Mutating a nanobody against a thermonuclease family protein

Target, a thermonuclease family protein from Pseudomonadota: MVSVHDGDTLTVLVERRQVKVRLADIDAPELGQPFGRNSRQSLSDLCFGKPAALEVRGKDRYKRTIAQVTCAGTDANAEQVRRGYAWTFTRYAPADSPLFAIQYEARAARRGLWAGTSPVPPWDWRRNGRNRVAQVKPREE

Starting nanobody (VHH): QLQLVESGGGLVQAGGSMRLSCAASRNITDYVVGWHRQAPGKQRELVAKIFGDFINYADSVKGRFTISRDNTKNTVYLQMNSLKVEDTAVYYCAAVNVYTGGLYWGQGTQVTVSS

Folding the sequences together gives this model.
């Protein structure tokens, strides 16, 4: 049985053991951030109560398994980006990742989080919430 | 600010070819750049997009259209071959910054394919 924590984090059962999984290469809005609850709902719609297949990429410093996740045959990592419920995580995603083109499509179509004005990347939201980083400009010059 | 200027549109007979250009006001390495089109009374649709070596096409244009980029000129091209009347539209260039999500549109260039 799959449990969904937020838009990029879920728990799967592997032979009766719970494994906390972080979806690789994407970054979903925080639960307190605009579209955070919508992003969690989207991952739940894709994965809750469905079989999940993991392609494990490693572990993070929080002991979560980092993986590509397929739920009932659907690529959950890509679908969260395609629906506009996660960003491609530029810090970790390879430069040749297809996720950048998928994000473009979601942005251009104003899907999900892209329907709002001036979306803030989750990595900037986390930094601003901690007051540890100089102000980040919302657009590149 | 990123500014995009399309050029190369015009009138062409069915079966013909045309190349569109999208000139950017600055380096576009950190942008996904795409071509969109909008026919009268229809929704705007994605035609092709490029980021680095990654390229995607809409099914309706595969094998006929080629997107390419010249980073030394900050320009993205759309080579359109075997043109059909249904390719008639205003073609728009767009770019999305991969770090900020910032979206920028050009003004569009008209492509008209006559039978």
């Amino acid at each position: 049985m799959v449990s969904v924590h937020d838009g990029d984090t879920l728990t799967v059962l592997v032979e009766r053991r719970q494994v906390k999984v972080r979806l690789a290469d994407i970054d979903a809005p925080e639960l307190g951030q605009p579209f955070g609850r919508n992003s969690r709902q989207s991952l739940s719609d894709l994965c809750f109560g469905k079989p999940a297949a993991l392609e494990v990429r490693g572990k993070d410093r929080y002991k979560r398994t980092i993986a590509q996740v397929t739920c009932a045959g659907t690529d959950a990592n890509a679908e969260q980006v395609r629906r506009g419920y996660a960003w491609t995580f530029t810090r970790y995603a390879p430069a040749d990742s297809p996720l950048f083109a998928i994000q473009y499509e979601a942005r251009a179509a104003r899907r999900g989080l892209w329907a709002g004005t001036s979306p803030v990347p989750p990595w900037d939201w986390r930094r601003n919430g901690r007051n540890r980083v100089a102000q980040v400009k919302p657009r590149e010059e | 600010q990123l500014q995009l200027v399309e050029s190369g549109g015009g009138l062409v007979q069915a079966g013909g070819s045309m190349r569109l250009s999208c000139a950017a006001s600055r380096n576009i390495t950190d942008y996904v750049v795409g071509w969109h089109r909008q026919a009268p009374g229809k929704q705007r649709e994605l035609v092709a997009k490029i980021f680095g070596d990654f390229i995607n096409y809409a099914d309706s244009v595969k094998g006929r259209f080629t997107i390419s980029r010249d980073n030394t000129k900050n320009t993205v091209y759309l080579q359109m071959n075997s043109l059909k009347v249904e390719d008639t539209a205003v073609y728009y260039c767009a770019a999305v910054n991969v770090y900020t999500g910032g979206l920028y549109w050009g003004q569009g260039t008209q492509v008209t394919v006559s039978s």

The site comprised the target's helical residues Pro98, Phe100, Ala101, Tyr104 and Arg107, plus Thr90 in a loop. Target Tyr104 was surrounded by binder Val32, His36, Lys49 and Val96, and hydrogen-bonded to His36 and the backbones of Gly34 and Ala94. Binder Val32, Phe51 and Val98 lay against target Phe100, while CDR3 also reached Thr90 and Arg107.

Residues are numbered sequentially along each chain, not by an antibody scheme. All structures and outcomes here were computed, and none was tested experimentally.

Design 1. Val33→Ile in CDR1 and Gly101→Asp in CDR3 were together predicted to be strongly deleterious. In the parent, here the starting nanobody, Val33 only grazed target Tyr104, and the Gly101 backbone hydrogen-bonded to target Arg107. The mutant could not be placed reliably on the target, and the effects of the two mutations could not be separated.

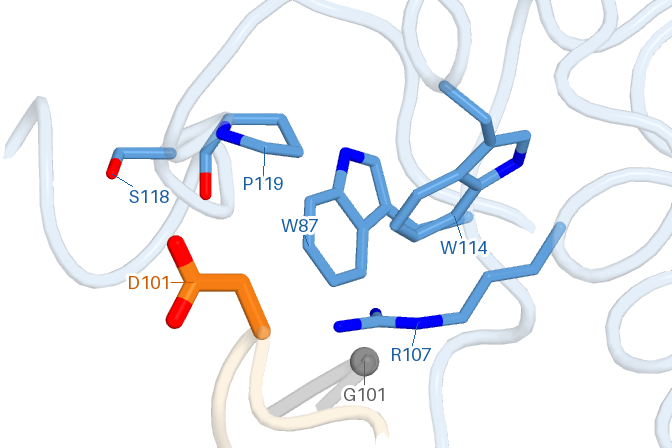
Gly101→Asp, with the old residue in gray, the new one in orange and target residues, including Trp87, Arg107 and Trp114, in blue. These views use one predicted model apiece and draw its polar contacts as dashes; the discussion ignores those that don't recur across predictions.

Design 2. With Gly101→Ser alone, the modelled interface deteriorated sharply. No dependable binding mode remained in which to look for the hydrogen bond to target Arg107. Since even a small side chain was costly, CDR3 may need glycine's compactness or backbone freedom here.

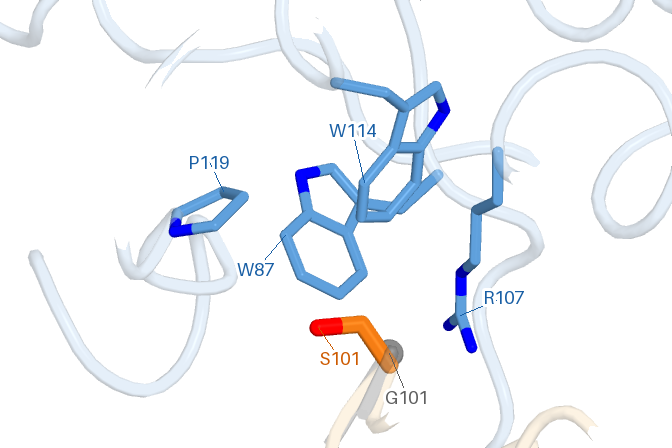
Gly101→Ser beside target Trp87, Arg107, Trp114 and Pro119.

Design 3. Phe51→Met in CDR2 was predicted to be roughly neutral. The ring had rested against target Phe100, whereas methionine only brushed Phe100 and Ala95. A flexible hydrophobic side chain apparently sufficed, but it offered no advantage, and Phe51 stayed.

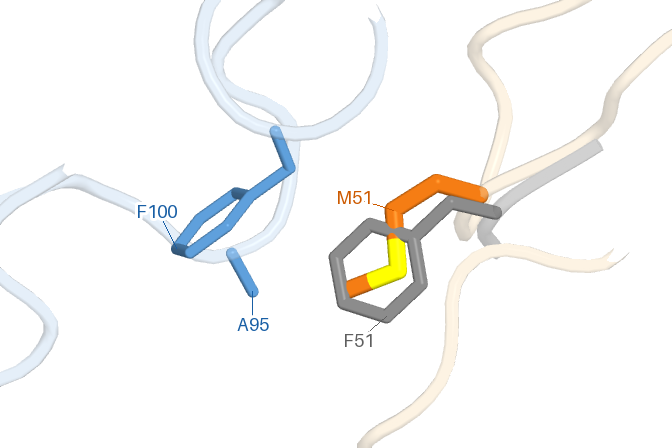
Phe51→Met with target Ala95 and Phe100.

Design 4. Pairing Val98→Asn with Tyr104→Glu, both in the binder's CDR3, was computed to be highly unfavorable. Val98 had contacted target Phe100, while the binder's own Tyr104 had no consistent partner on the target. The mutant's placement was uncertain. A polar amide may suit Phe100 poorly, though the glutamate could also have disturbed the loop.

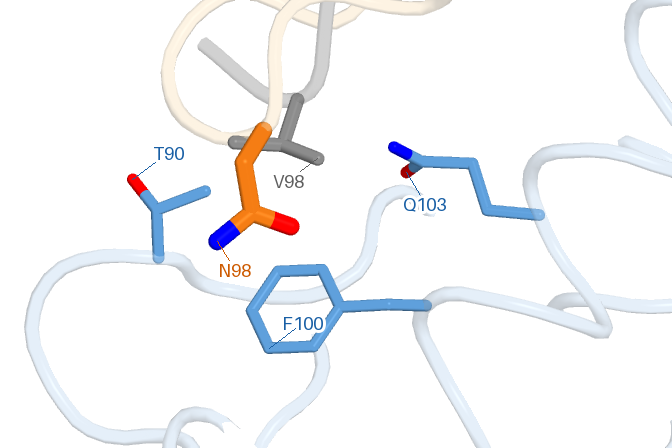
Val98→Asn near target Thr90, Phe100 and Gln103.

Design 5. Val98→Ile improved the modelled interface. Isoleucine kept valine's contact with target Phe100 and also reached Thr90. Its extra carbon probably filled space between the two while preserving a branched, nonpolar shape. This design became the parent.

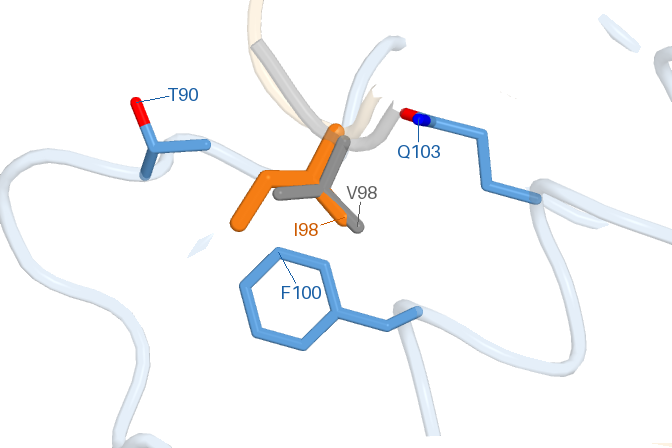
Val98→Ile near target Thr90, Phe100 and Gln103.

Design 6. Lys49→Arg in CDR2, combined with Gly101→Ser, was predicted to be severely deleterious. In the new parent, Lys49 lay along target Ala101, Tyr104 and Glu105 and formed a salt bridge with the glutamate, while Gly101 still bonded to target Arg107. The mutant gave no credible complex. Serine had already been costly alone, so arginine could not be singled out.

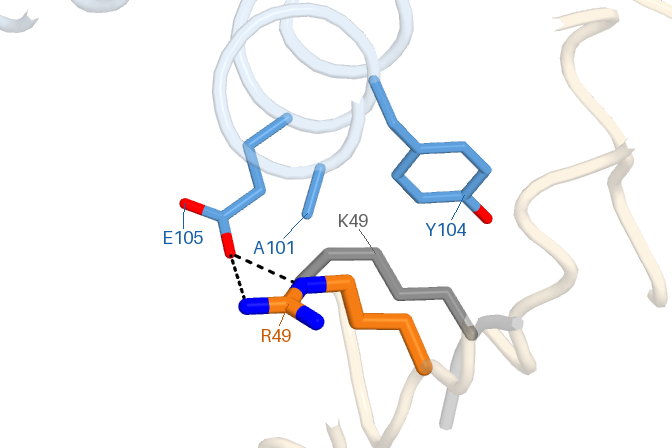
Lys49→Arg with target Ala101, Tyr104 and Glu105.

Design 7. Gly101→Ser alone, now on the Ile98 parent, was computed to be unfavorable. Serine retained the backbone hydrogen bond to target Arg107, added a hydrogen bond to Gln103 and met Trp87 and Trp114. These extra contacts did not account for the decline, which may have reflected loop strain or crowding.

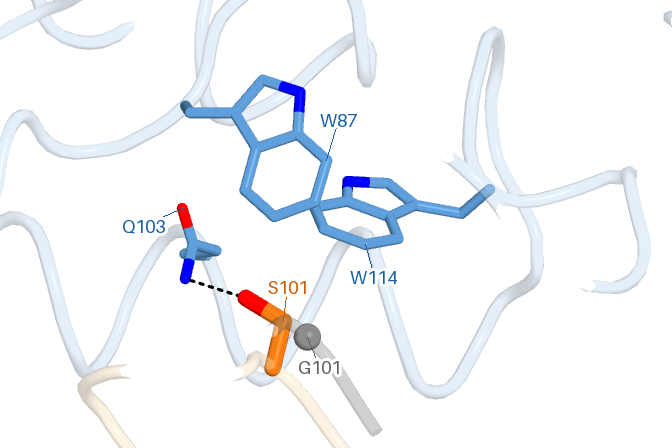
Gly101→Ser among target Trp87, Gln103 and Trp114.

Design 8. The modelled interface deteriorated greatly with Thr100→Tyr in CDR3. Threonine had made only glancing contact with target loop residues Trp87, Pro119 and Pro121, and the mutant had no well-defined position on the target. There may have been too little room for an aromatic ring.

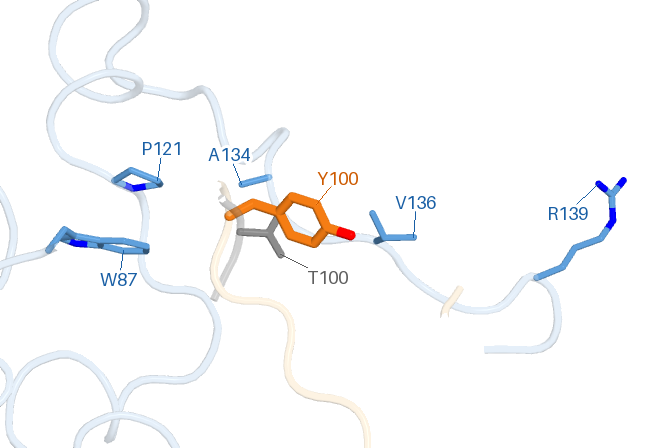
Thr100→Tyr with target residues including Trp87, Pro121 and Arg139.

Design 9. Val32→Trp in CDR1 was predicted to be strongly deleterious. Valine had fitted against both target Phe100 and Tyr104, and with tryptophan no reliable arrangement emerged. The indole was probably too large for this central position.

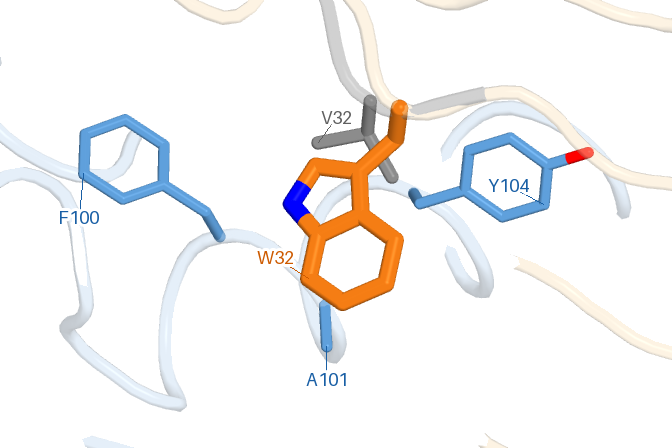
Val32→Trp facing target Phe100, Ala101 and Tyr104.

Design 10. For Leu103→Gln in CDR3, the computed effect was very unfavorable. Leucine had leaned on target Arg107, whereas the mutant could not be positioned with confidence. Arginine has a nonpolar stem below its charged tip, which leucine plausibly covered better than an amide could.

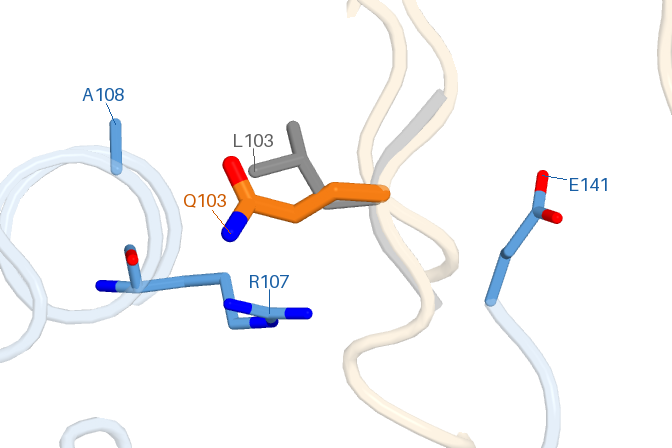
Leu103→Gln, overlaid on the parent's pose, with target Arg107, Ala108 and Glu141.

Design 11. Asn56→Asp in CDR2 was predicted to be beneficial. Asparagine had lightly touched target Ala101, aspartate made no persistent contact, and the salt bridge from binder Lys49 to target Glu105 disappeared. The contacts did not explain the gain, although the added negative charge may have mattered. Asp56 was carried forward with Ile98.

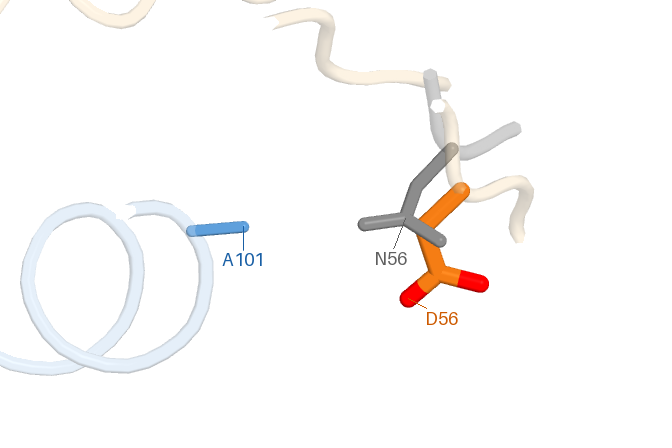
Asn56→Asp beside target Ala101.

Design 12. After Gly52→Phe in CDR2, the modelled interface deteriorated. Glycine had no regular target contact. The new ring and neighboring Phe51 both met target Asp96, while binder Phe54 lost target Ala101. Trading a nonpolar contact for rings beside a carboxylate was probably a poor exchange.

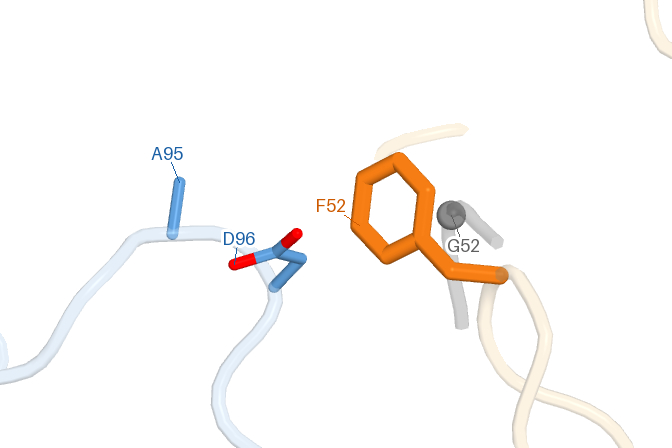
Gly52→Phe with target Ala95 and Asp96.

Design 13. Val33→Tyr in CDR1 with Asp53→Gly in CDR2 was computed to be favorable. Tyrosine, like valine, only skimmed target Tyr104, and position 53 engaged the target in neither form. Elsewhere, binder Lys49 regained its salt bridge to target Glu105. Removing a charge or loosening CDR2 might have helped, but neither mutation was tested alone. Both entered the parent.

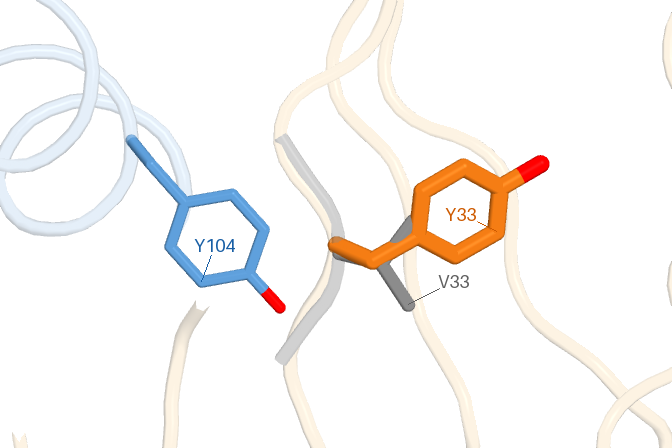
Val33→Tyr beside target Tyr104.

Design 14. The CDR2 pair Phe54→Lys and Ile55→Thr was predicted to be deleterious. Phe54 had covered target Pro98 and Ala101, whereas lysine lay against target Asp96 instead. Position 55 had no lasting contact before or after. Lost hydrophobic cover was a plausible cause, though an effect of threonine on the loop could not be excluded.

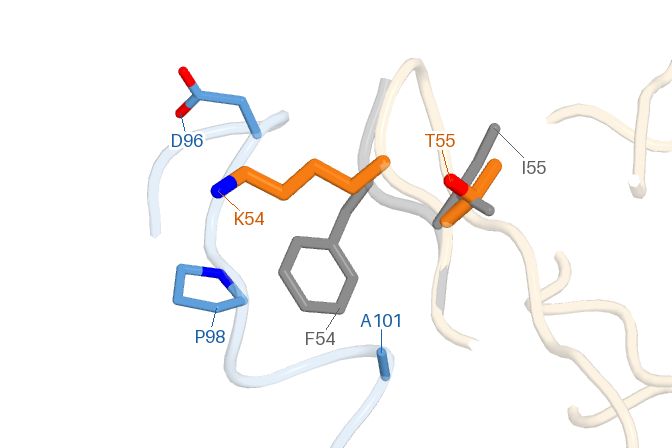
Phe54→Lys and Ile55→Thr with target Asp96, Pro98 and Ala101.

Design 15. Combining Thr29→Ser in CDR1 with Gly52→Phe made the modelled interface deteriorate sharply. Neither residue at position 29 engaged the target. Binder Phe51 and Phe52 again met target Asp96, and Val32 gained target Ala101. Meanwhile, Phe54 lost Ala101 and Ile98 lost target Thr90, suggesting a shift that extended beyond CDR2.

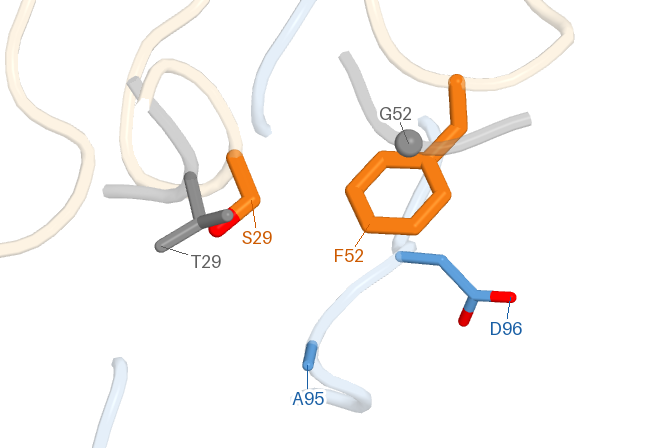
Gly52→Phe and Thr29→Ser, shown with target Ala95 and Asp96.

Design 16. Gly52→Phe alone, on the same parent, was computed to be unfavorable. The contacts gained and lost matched those in design 15, so phenylalanine was enough to cause that rearrangement. The larger penalty of the pair suggested an added cost from Ser29, which the contacts left unexplained.

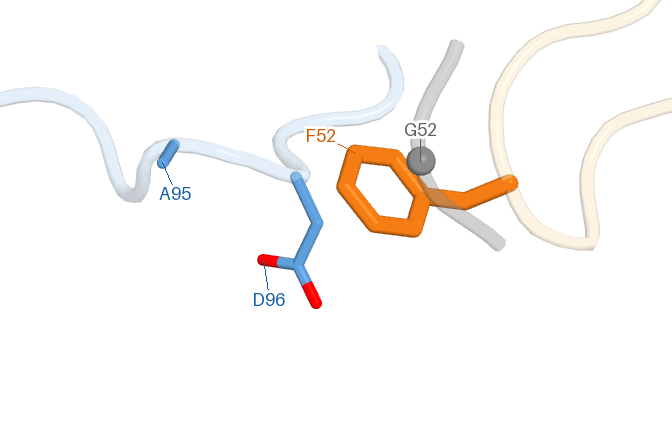
Gly52→Phe next to target Ala95 and Asp96.

The best overall was design 13, carrying Val33→Tyr, Asp53→Gly, Asn56→Asp and Val98→Ile. Its interface was modelled with confidence and was predicted to be greatly improved over the start.

Final sequence: QLQLVESGGGLVQAGGSMRLSCAASRNITDYVYGWHRQAPGKQRELVAKIFGGFIDYADSVKGRFTISRDNTKNTVYLQMNSLKVEDTAVYYCAAVNIYTGGLYWGQGTQVTVSS

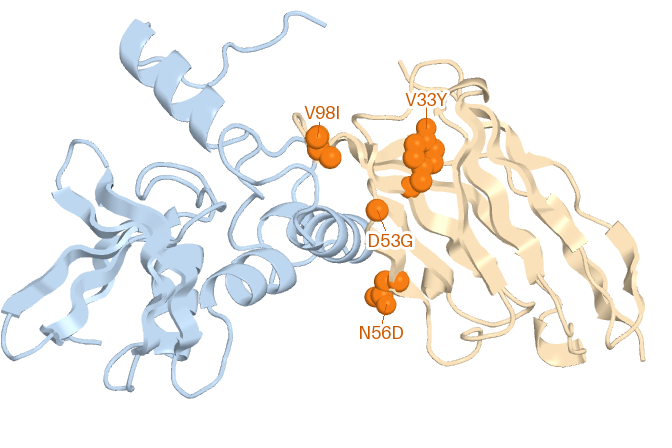
The whole final complex, with the target in pale blue, the binder in pale orange and side chains that differ from the start as orange spheres.

The predictions favored a binder that fits closely around target Phe100, Tyr104 and Arg107. Target Tyr104 was held by hydrogen bonds from binder His36 and the Gly34 backbone, with compact Val32 and Val96 alongside. Binder Lys49 flanked that ring and paired with target Glu105, although one improvement came despite losing this salt bridge. Nonpolar side chains were favored around this core: Ile98 against target Phe100 and Thr90, Leu103 against Arg107, and probably Phe54 over Pro98 and Ala101. Binder position 51 accepted phenylalanine or methionine, and glycine was preferred at 101, where the backbone bonded to target Arg107. Binder Asp56 and the Tyr33/Gly53 pair were favored without close target contacts of their own.

The predictions argued against tryptophan at binder position 32, phenylalanine at 52, tyrosine at 100, glutamine at 103 and even serine at 101. Polar replacements at 54 and 98 also fared poorly, though they were tried only in pairs. Extra contacts were no guarantee of improvement, and the most readily explained gain came from extending an existing hydrophobic side chain by one carbon.